Designing a minibinder against aminoglycoside-2''-adenylyltransferase

This site on aminoglycoside-2''-adenylyltransferase, an antibiotic resistance enzyme, poses a mixed chemical problem. Aromatic and aliphatic side chains lie among acidic and basic ones, many on loops, so a binder must cover greasy surface while leaving polar groups satisfied. Every structure here is computed, and every binding outcome is inferred from those models, never measured.

Target sequence: MSRKEVTTKEDIMTVIDILENAEITYWIDGGWGVDILAGKQTRDHRDIDINFDSRYTEKLLHILFEYGYEIDTDWKPVRMELYSEKYGYLDIHPFVLHEDGTAKQASLEGDWYQFDKDLFGSSVFEGRTIPCISVKGQKLFHSGYELRDKDRHDILILERMTE

Starting binder: MVDRKGDSEEDREERRERNAEELERMLRNIDVVARKVEKLKEEIAEAEKNGDDPEEIRELEREYENFKIALHLRSQDLLKFLRRIAAEQ

Modelled complex:
């Protein structure tokens, strides 16, 4: 059987419930993050992407395994890609959080990348306030020379949000 | 002709072509961002040499760190893509 290649609104709300019930600090990133900023689902998404407090990595993995997730690719310390037959693909990105609201992430080559606090925000989606990468963060994360159609879609949504 | 374990040979060839195009796009994006990172590094060095306003230098440094994040993310994009196409074989 082929793998589940679309994560649904119900899937991401399940992941959000897992994170909030476990009291793990997180932000929704990626394509779902753009739709959360928009307040509605605007397209199909293959992956759910989350940034989270790296101190809770073992706790999060334990819970995700109980939901049927398995590690598909382990790129520690940068990220881990998981898959569940029921919920689809989930990419988790551990961050070291600082008290001043900034964060940092390690690279595969041993460097550290500092994230300013204004890259992290929240938005209302499905009647809930959900932490997610800010409009500014998403625009920075979409920086590139040549964009795919879904990138162009997301950028247009993000540009409409700025007044 | 149709391969029962997968797609026709034409389907596999089309997928390989799409994958090659996507890879080249990702590499071009990495090049663009890497060039921006290097340009900012040079601008900071020049501003420090010239004794420019410290606040302007801090803003350049912030931009430099942000574009290093963009480069980091484009590298993650590539790794995710390579894993996916390897699994298709």
């Amino acid at each position: 059987m082929s793998r589940k290649e679309v994560t649904t609104k119900e899937d991401i709300m399940t992941v959000i419930d897992i994170l909030e019930n476990a009291e793990i600090t997180y932000w929704i990133d990626g394509g779902w993050g753009v739709d959360i900023l928009a307040g509605k689902q605007t397209r199909d998404h293959r992956d759910i992407d989350i940034n989270f407090d790296s101190r809770y990595t073992e706790k999060l993995l334990h819970i995700l395994f109980e939901y049927g997730y398995e590690i598909d690719t382990d790129w520690k310390p940068v990220r881990m890609e998981l898959y569940s037959e029921k919920y689809g693909y989930l990419d988790i990105h551990p961050f070291v959080l600082h008290e001043d609201g900034t964060a940092k992430q390690a690279s595969l080559e041993g460097d550290w990348y500092q994230f300013d606090k204004d890259l992290f925000g929240s938005s209302v989606f499905e009647g809930r306030t959900i932490p997610c990468i800010s409009v500014k963060g998403q625009k920075l994360f979409h920086s590139g020379y040549e964009l795919r159609d879904k990138d162009r879609h997301d950028i247009l949504i993000l540009e409409r949000m700025t007044e | 002709m149709v391969d029962r374990k997968g797609d026709s040979e034409e389907d596999r060839e089309e997928r390989r072509e799409r994958n090659a195009e996507e890879l080249e796009r990702m590499l071009r994006n990495i090049d663009v961002v890497a060039r921006k990172v290097e340009k900012l590094k040079e601008e900071i060095a020049e501003a420090e040499k010239n004794g420019d306003d410290p606040e302007e230098i801090r803003e350049l440094e912030r931009e430099y760190e942000n574009f290093k994040i963009a480069l980091h993310l484009r590298s993650q994009d590539l790794l995710k893509f390579l894993r996916r196409i390897a699994a298709e074989q």

The binder meets the target with two helices. Each variant is built from and compared with the reference, the best design so far, initially the starting binder. Changed residues always belong to the binder, and the partners they touch to the target.

1. What happens with isoleucine in place of both Asn29 and Val32, and tyrosine in place of Arg84? Asn29 hydrogen-bonds to the backbone of target Tyr145 and Glu146, Val32 rests on Tyr145, and Arg84 lies near the like-charged Arg46.

Prediction: Computed binding goes down, and the binder has no reliable placement. Isoleucine's side chain cannot make hydrogen bonds, which may contribute.

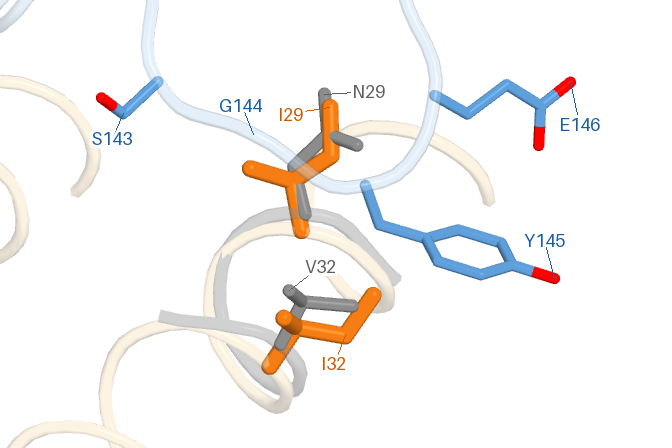
Isoleucines at 29 and 32, overlaid on the earlier pose near target Tyr145 and Glu146, with old side chains gray, new ones orange and target residues blue. Throughout, dashed lines are the polar contacts of just the one model drawn; the discussion ignores those that don't recur across predictions.

2. How does the binder fare with valine in place of Asn29 and tyrosine in place of Arg83? Asn29 bonds to the target backbone, while Arg83 forms a salt bridge with Asp72 and a hydrogen bond with Thr73.

Prediction: The modelled interaction gets weaker, with no dependable pose. Both variants that make position 29 hydrophobic lose ground, hinting that its amide matters, though neither isolates it.

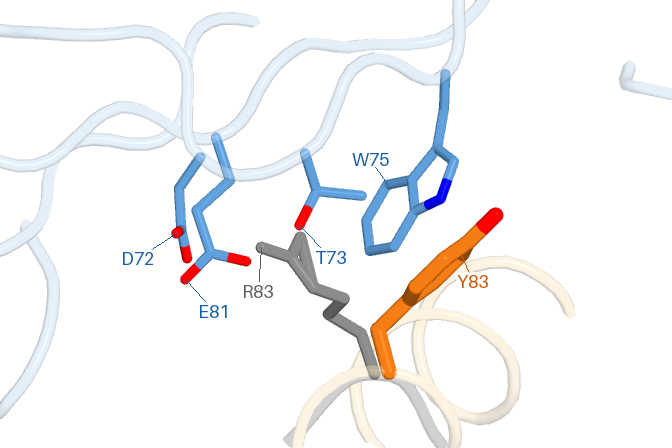
Tyrosine at 83 with target Asp72, Thr73 and Trp75.

3. What follows from tryptophan in place of Phe67, threonine in place of Ile69 and glutamate in place of Ala70? Phe67 has no lasting contact, Ile69 lies against target Tyr113, Phe115 and Phe141, and Ala70 grazes Ser143.

Prediction: Predicted binding is reduced, and the docking becomes uncertain. A smaller, polar threonine probably covers those three rings poorly.

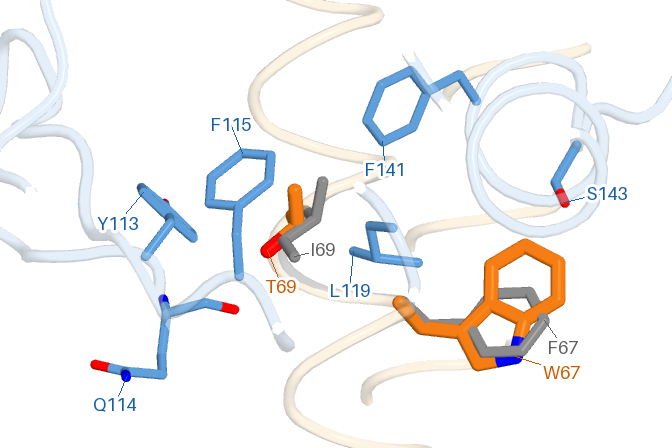
Threonine at 69 and tryptophan at 67, overlaid on the earlier pose near target Tyr113, Phe115 and Phe141.

4. What about arginine in place of Lys68 and valine in place of Ala70? Lys68 leans on target Tyr113, and Ala70 only brushes Ser143.

Prediction: The modelled interaction gets much stronger, and this variant becomes the reference. Arg68 stays on Tyr113 and Val70 reaches both Leu140 and Ser143, although binder Asn29 loses its bond to Glu146. Valine may fill a gap and arginine may suit the ring better, but their shares cannot be separated.

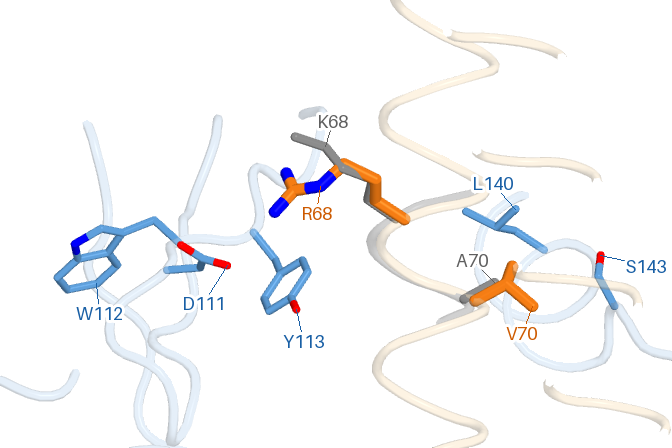
Arginine at 68 and valine at 70 with target Tyr113, Leu140 and Ser143.

5. What is the effect of lysine in place of Arg25 and asparagine in place of Arg74? Arg25 touches target Glu146 and Arg148 and bonds to the Glu146 backbone. Arg74 bonds to the backbone of Phe141 and Ser143.

Prediction: Computed binding goes down sharply, and no convincing pose emerges. Asparagine is probably too short for Arg74's backbone partners, and lysine lacks arginine's broad, flat tip.

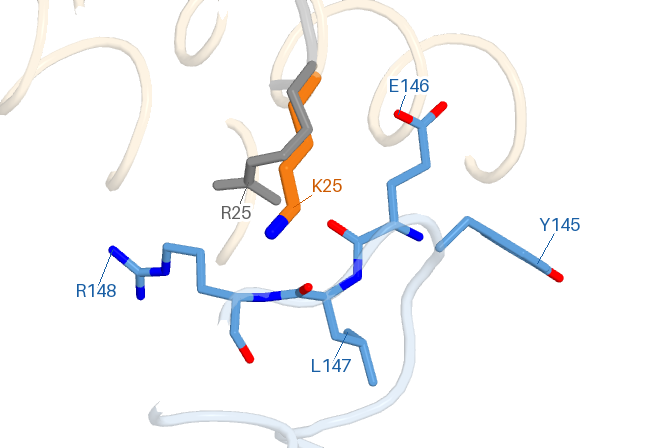
Lysine at 25, overlaid on the earlier pose near target Glu146 and Arg148.

6. How does the design respond to phenylalanine in place of Arg28 and tyrosine in place of both Asn66 and Val70? Arg28 pairs with target Glu146, and the other two touch Leu140.

Prediction: Predicted binding is greatly reduced, and the binder docks differently. Phe28 has no stable partner, Tyr66 meets residues including Pro94 and Trp112, and Tyr70 meets Pro77, Met80 and Pro94. Two large rings may not fit beside Leu140.

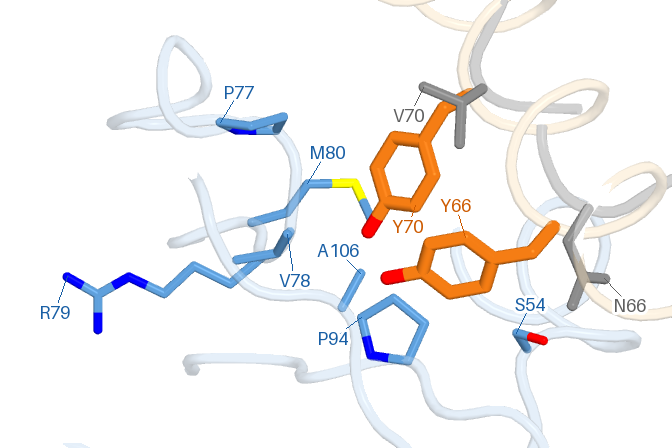
Tyrosines at 66 and 70 near target Pro77, Met80 and Pro94, with the old binder overlaid on the new pose.

7. What comes of tyrosine in place of both Arg62 and Asn66, with aspartate in place of Arg83? Arg62 forms salt bridges with target Asp116 and Asp118, Asn66 touches Leu140, and Arg83 bonds to Thr73.

Prediction: The modelled interaction gets far weaker, leaving the pose unresolved. Removing two positive charges near target aspartates may hurt, as may the bulk at 66.

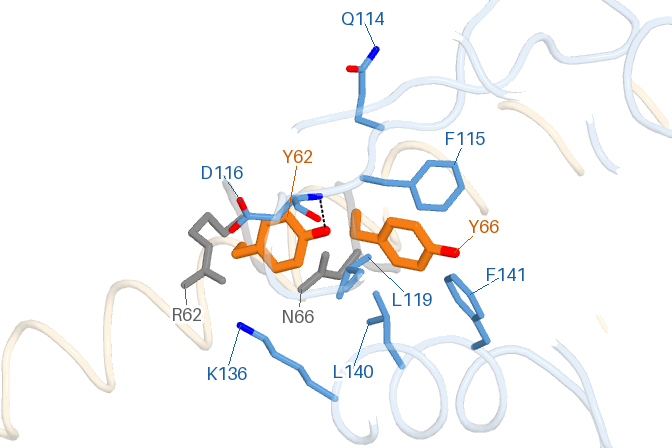
Tyrosines at 62 and 66 with target Asp116 and Leu140.

8. What happens with methionine in place of Arg28 and tyrosine in place of Leu73? Arg28 has its salt bridge to target Glu146, and Leu73 sits against Phe141.

Prediction: Computed binding goes down steeply. Met28 settles on Tyr145, while Tyr73 keeps Phe141 and hydrogen-bonds to target Asp29. These gains may not repay the lost salt bridge or the cost of burying polar groups.

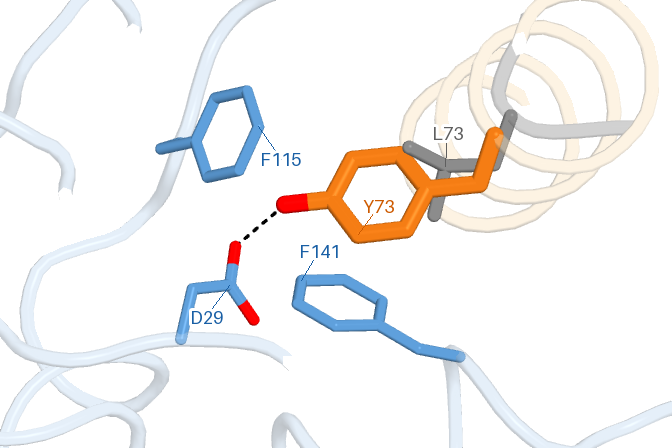
Tyrosine at 73 with target Asp29, Phe115 and Phe141.

9. What about serine in place of Ile69, glutamine in place of Leu73 and asparagine in place of Gln76? Ile69 and Leu73 cover target Phe141, Ile69 also touches Phe115, and Gln76 bonds to Arg79.

Prediction: Predicted binding is heavily reduced, with no trustworthy placement. Polar side chains at 69 and 73 probably dismantle the hydrophobic center of the interface.

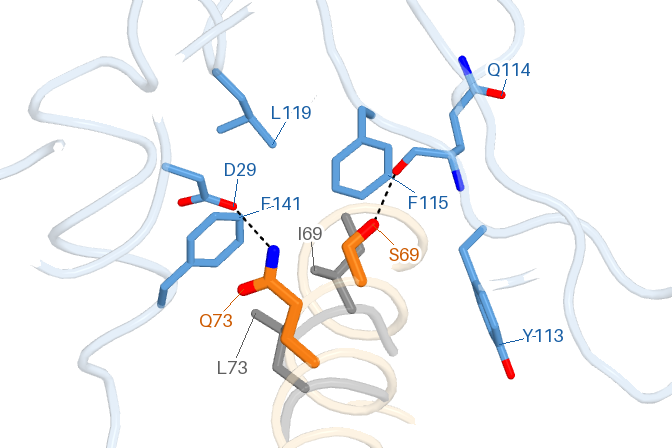
Serine at 69 and glutamine at 73 with target Phe115 and Phe141.

10. What follows from tryptophan in place of Arg25, arginine in place of Lys80 and glutamine in place of Arg84? Arg25 bonds to the backbone of target Glu146 beside the positive Arg148. Lys80 pairs with Asp47 and Asp91 near Arg46, and Arg84 has no regular partner.

Prediction: The modelled interaction gets stronger, making this the new reference. Trp25 keeps the backbone bond and spreads over Tyr145, Glu146 and Arg148, plausibly adding surface while removing repulsion. Arg80 pairs with Glu81 and lies against Arg79, which binder Gln76 releases, and Gln84 stays free. No single change can claim the gain.

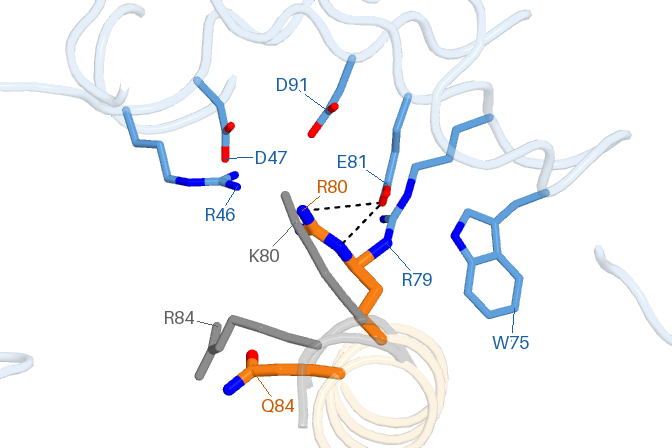
Arginine at 80 and glutamine at 84 with target Asp47, Arg79, Glu81 and Asp91.

11. What is the effect of asparagine in place of Gln76 and glutamine in place of Leu79? They currently touch target Val78 and Trp75, respectively.

Prediction: Predicted binding is essentially unchanged, so the reference stays. Asn76 makes only glancing contact, while Gln79 keeps Trp75, adds Leu108 and bonds to Glu109. Either both positions are tolerant or a loss and a gain cancel.

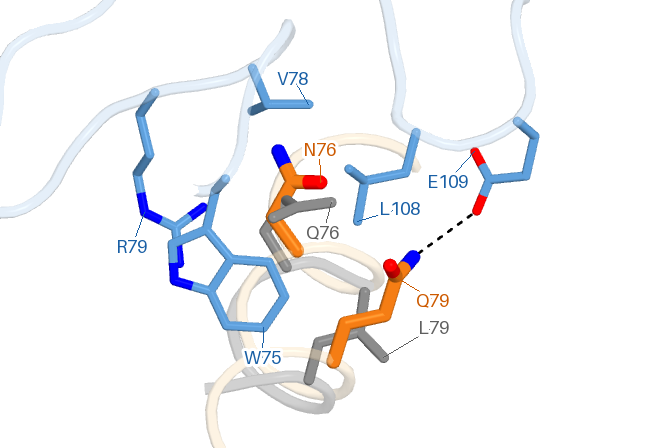
Glutamine at 79 and asparagine at 76 with target Trp75, Val78, Leu108 and Glu109.

12. How does the binder fare with arginine in place of Glu22 and asparagine in place of His72? Glu22 pairs with target Arg148. His72 nestles among Val78, Ser107 and Tyr113 and bonds to Gln105.

Prediction: Computed binding goes down a long way. Arg22 now faces a like charge, and Asn72 retains only Tyr113. Repulsion and a less well filled pocket probably both contribute.

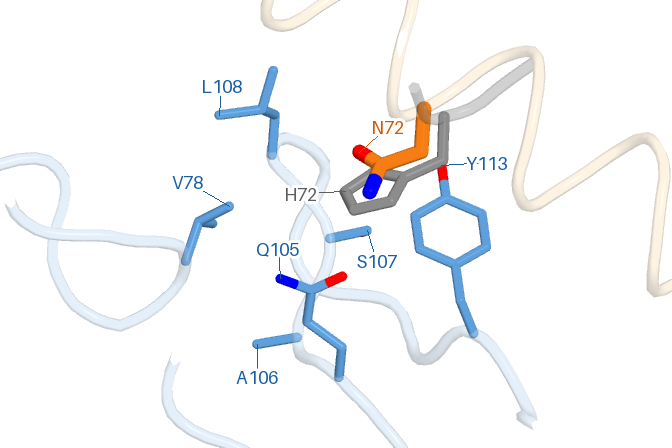
Asparagine at 72 with target Val78, Gln105, Ser107 and Tyr113.

13. What comes of lysine in place of Trp25 and asparagine in place of Gln76? Trp25 spans target Tyr145, Glu146 and Arg148, and Gln76 touches Val78.

Prediction: The modelled interaction gets weaker. Both new side chains only skim the target, and binder Glu22 loses its salt bridge to Arg148. Since Asn76 is also in the neutral variant 11, losing the tryptophan is the likelier cause.

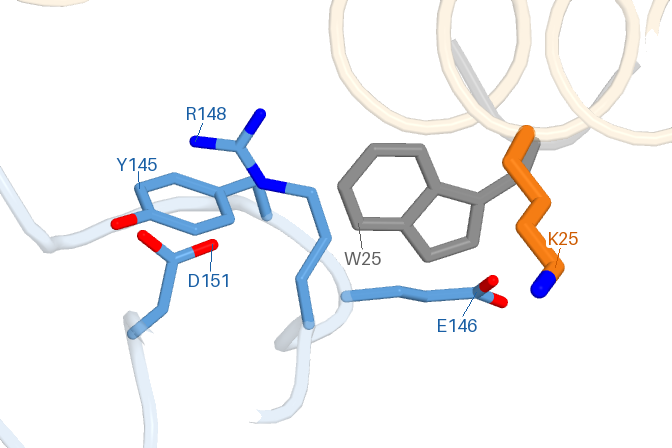
Lysine at 25 with target Tyr145, Glu146 and Arg148.

14. What happens with methionine in place of Leu73, threonine in place of Arg74 and valine in place of Gln76? These touch target Phe141, Tyr145 and Val78, respectively, and Arg74 also bonds to the backbone of Phe141 and Ser143.

Prediction: Predicted binding is much reduced. All three keep their packing partners, but the backbone bonds vanish and binder Ile69 leaves Phe141. As in variant 5, shortening Arg74 is a plausible cause.

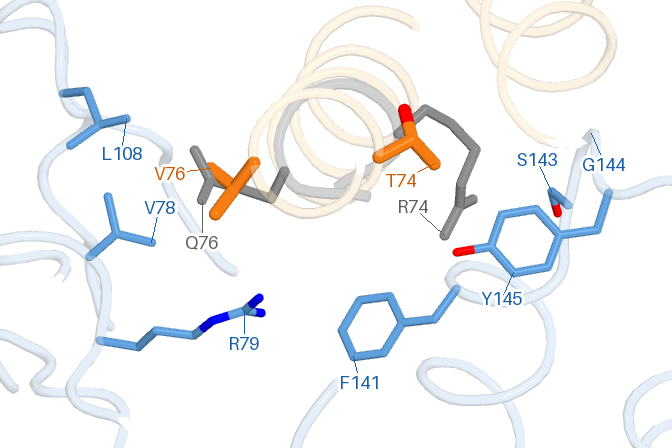
Threonine at 74 and valine at 76 with target Val78, Phe141, Ser143 and Tyr145.

15. What about alanine in place of Glu65, proline in place of Val70 and tryptophan in place of Arg83? Glu65 grazes target Gln114, Val70 touches Leu140, and Arg83 lies along Thr73 and Trp75.

Prediction: Computed binding goes down. Ala65 and Pro70 keep the old contacts, but Trp83 scarcely reaches Trp75. That lost packing may matter, and proline may strain the helix.

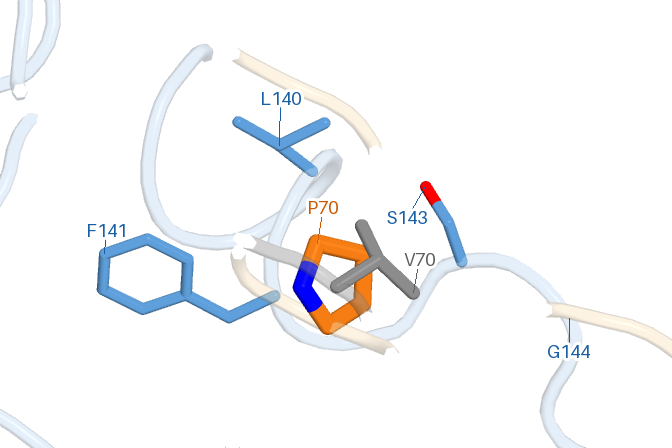
Proline at 70 with target Leu140, Phe141 and Ser143.

16. What follows from glutamine in place of Arg62 and arginine in place of Ala87? Arg62 now only brushes target Asp116, and Ala87 has no consistent contact.

Prediction: The modelled interaction stays about level, and the reference is kept. Gln62 still brushes Asp116, while Arg87 pairs with Asp72 and bonds to Thr73. Nearness to the target's Arg3, and lost packing between binder Arg80 and target Arg79, may offset those gains.

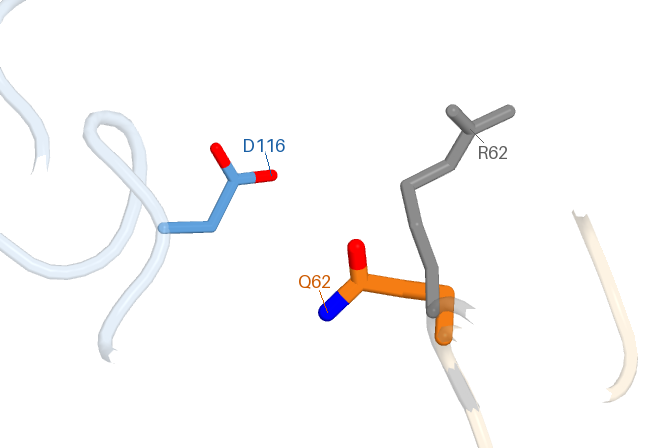
Glutamine at 62 with target Asp116.

The best design overall is variant 10, carrying Trp25, Arg68, Val70, Arg80 and Gln84. Its modelled interface is confident, and its predicted binding is greatly improved over the start.

Final binder: MVDRKGDSEEDREERRERNAEELEWMLRNIDVVARKVEKLKEEIAEAEKNGDDPEEIRELEREYENFRIVLHLRSQDLLRFLRQIAAEQ

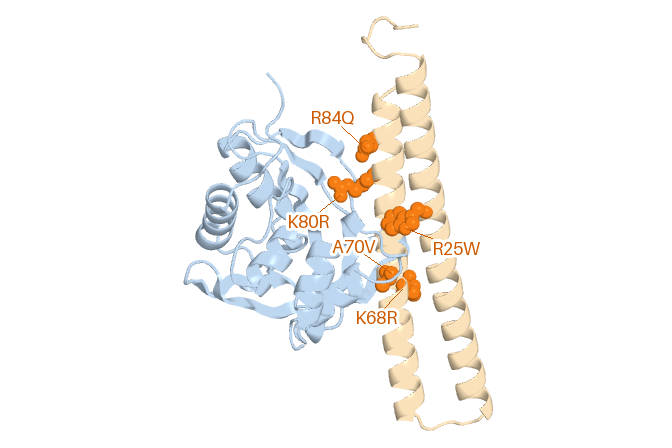
The final complex, with the target pale blue, the binder pale orange and side chains that differ from the start as orange spheres.

What does this target want from a binder? Because the changes come in groups, individual roles remain inferences. On the second helix, the predictions favor aliphatic side chains at 69 and 73 against target Phe141, and a compact hydrophobe at 70 against Leu140. Around these they favor arginine at 68 on Tyr113, histidine at 72 bonding to Gln105, and a long hydrogen-bond donor at 74 reaching the Phe141 and Ser143 backbone. Arginines at 80 and 83 meet Glu81 and Trp75, respectively.

On the first helix, they favor an acid at 22 for target Arg148, tryptophan at 25 across the Tyr145 to Arg148 loop, a positive charge at 28 for Glu146, and an amide at 29 for that loop's backbone.

The models argue against polar replacements at 69 and 73, tyrosine at 66 or 70, proline within the helix, shortening 72 or 74, and positive charge facing Arg148. Positions 62, 76, 79 and 87 appear more flexible, although new hydrogen bonds alone do not ensure better predicted binding.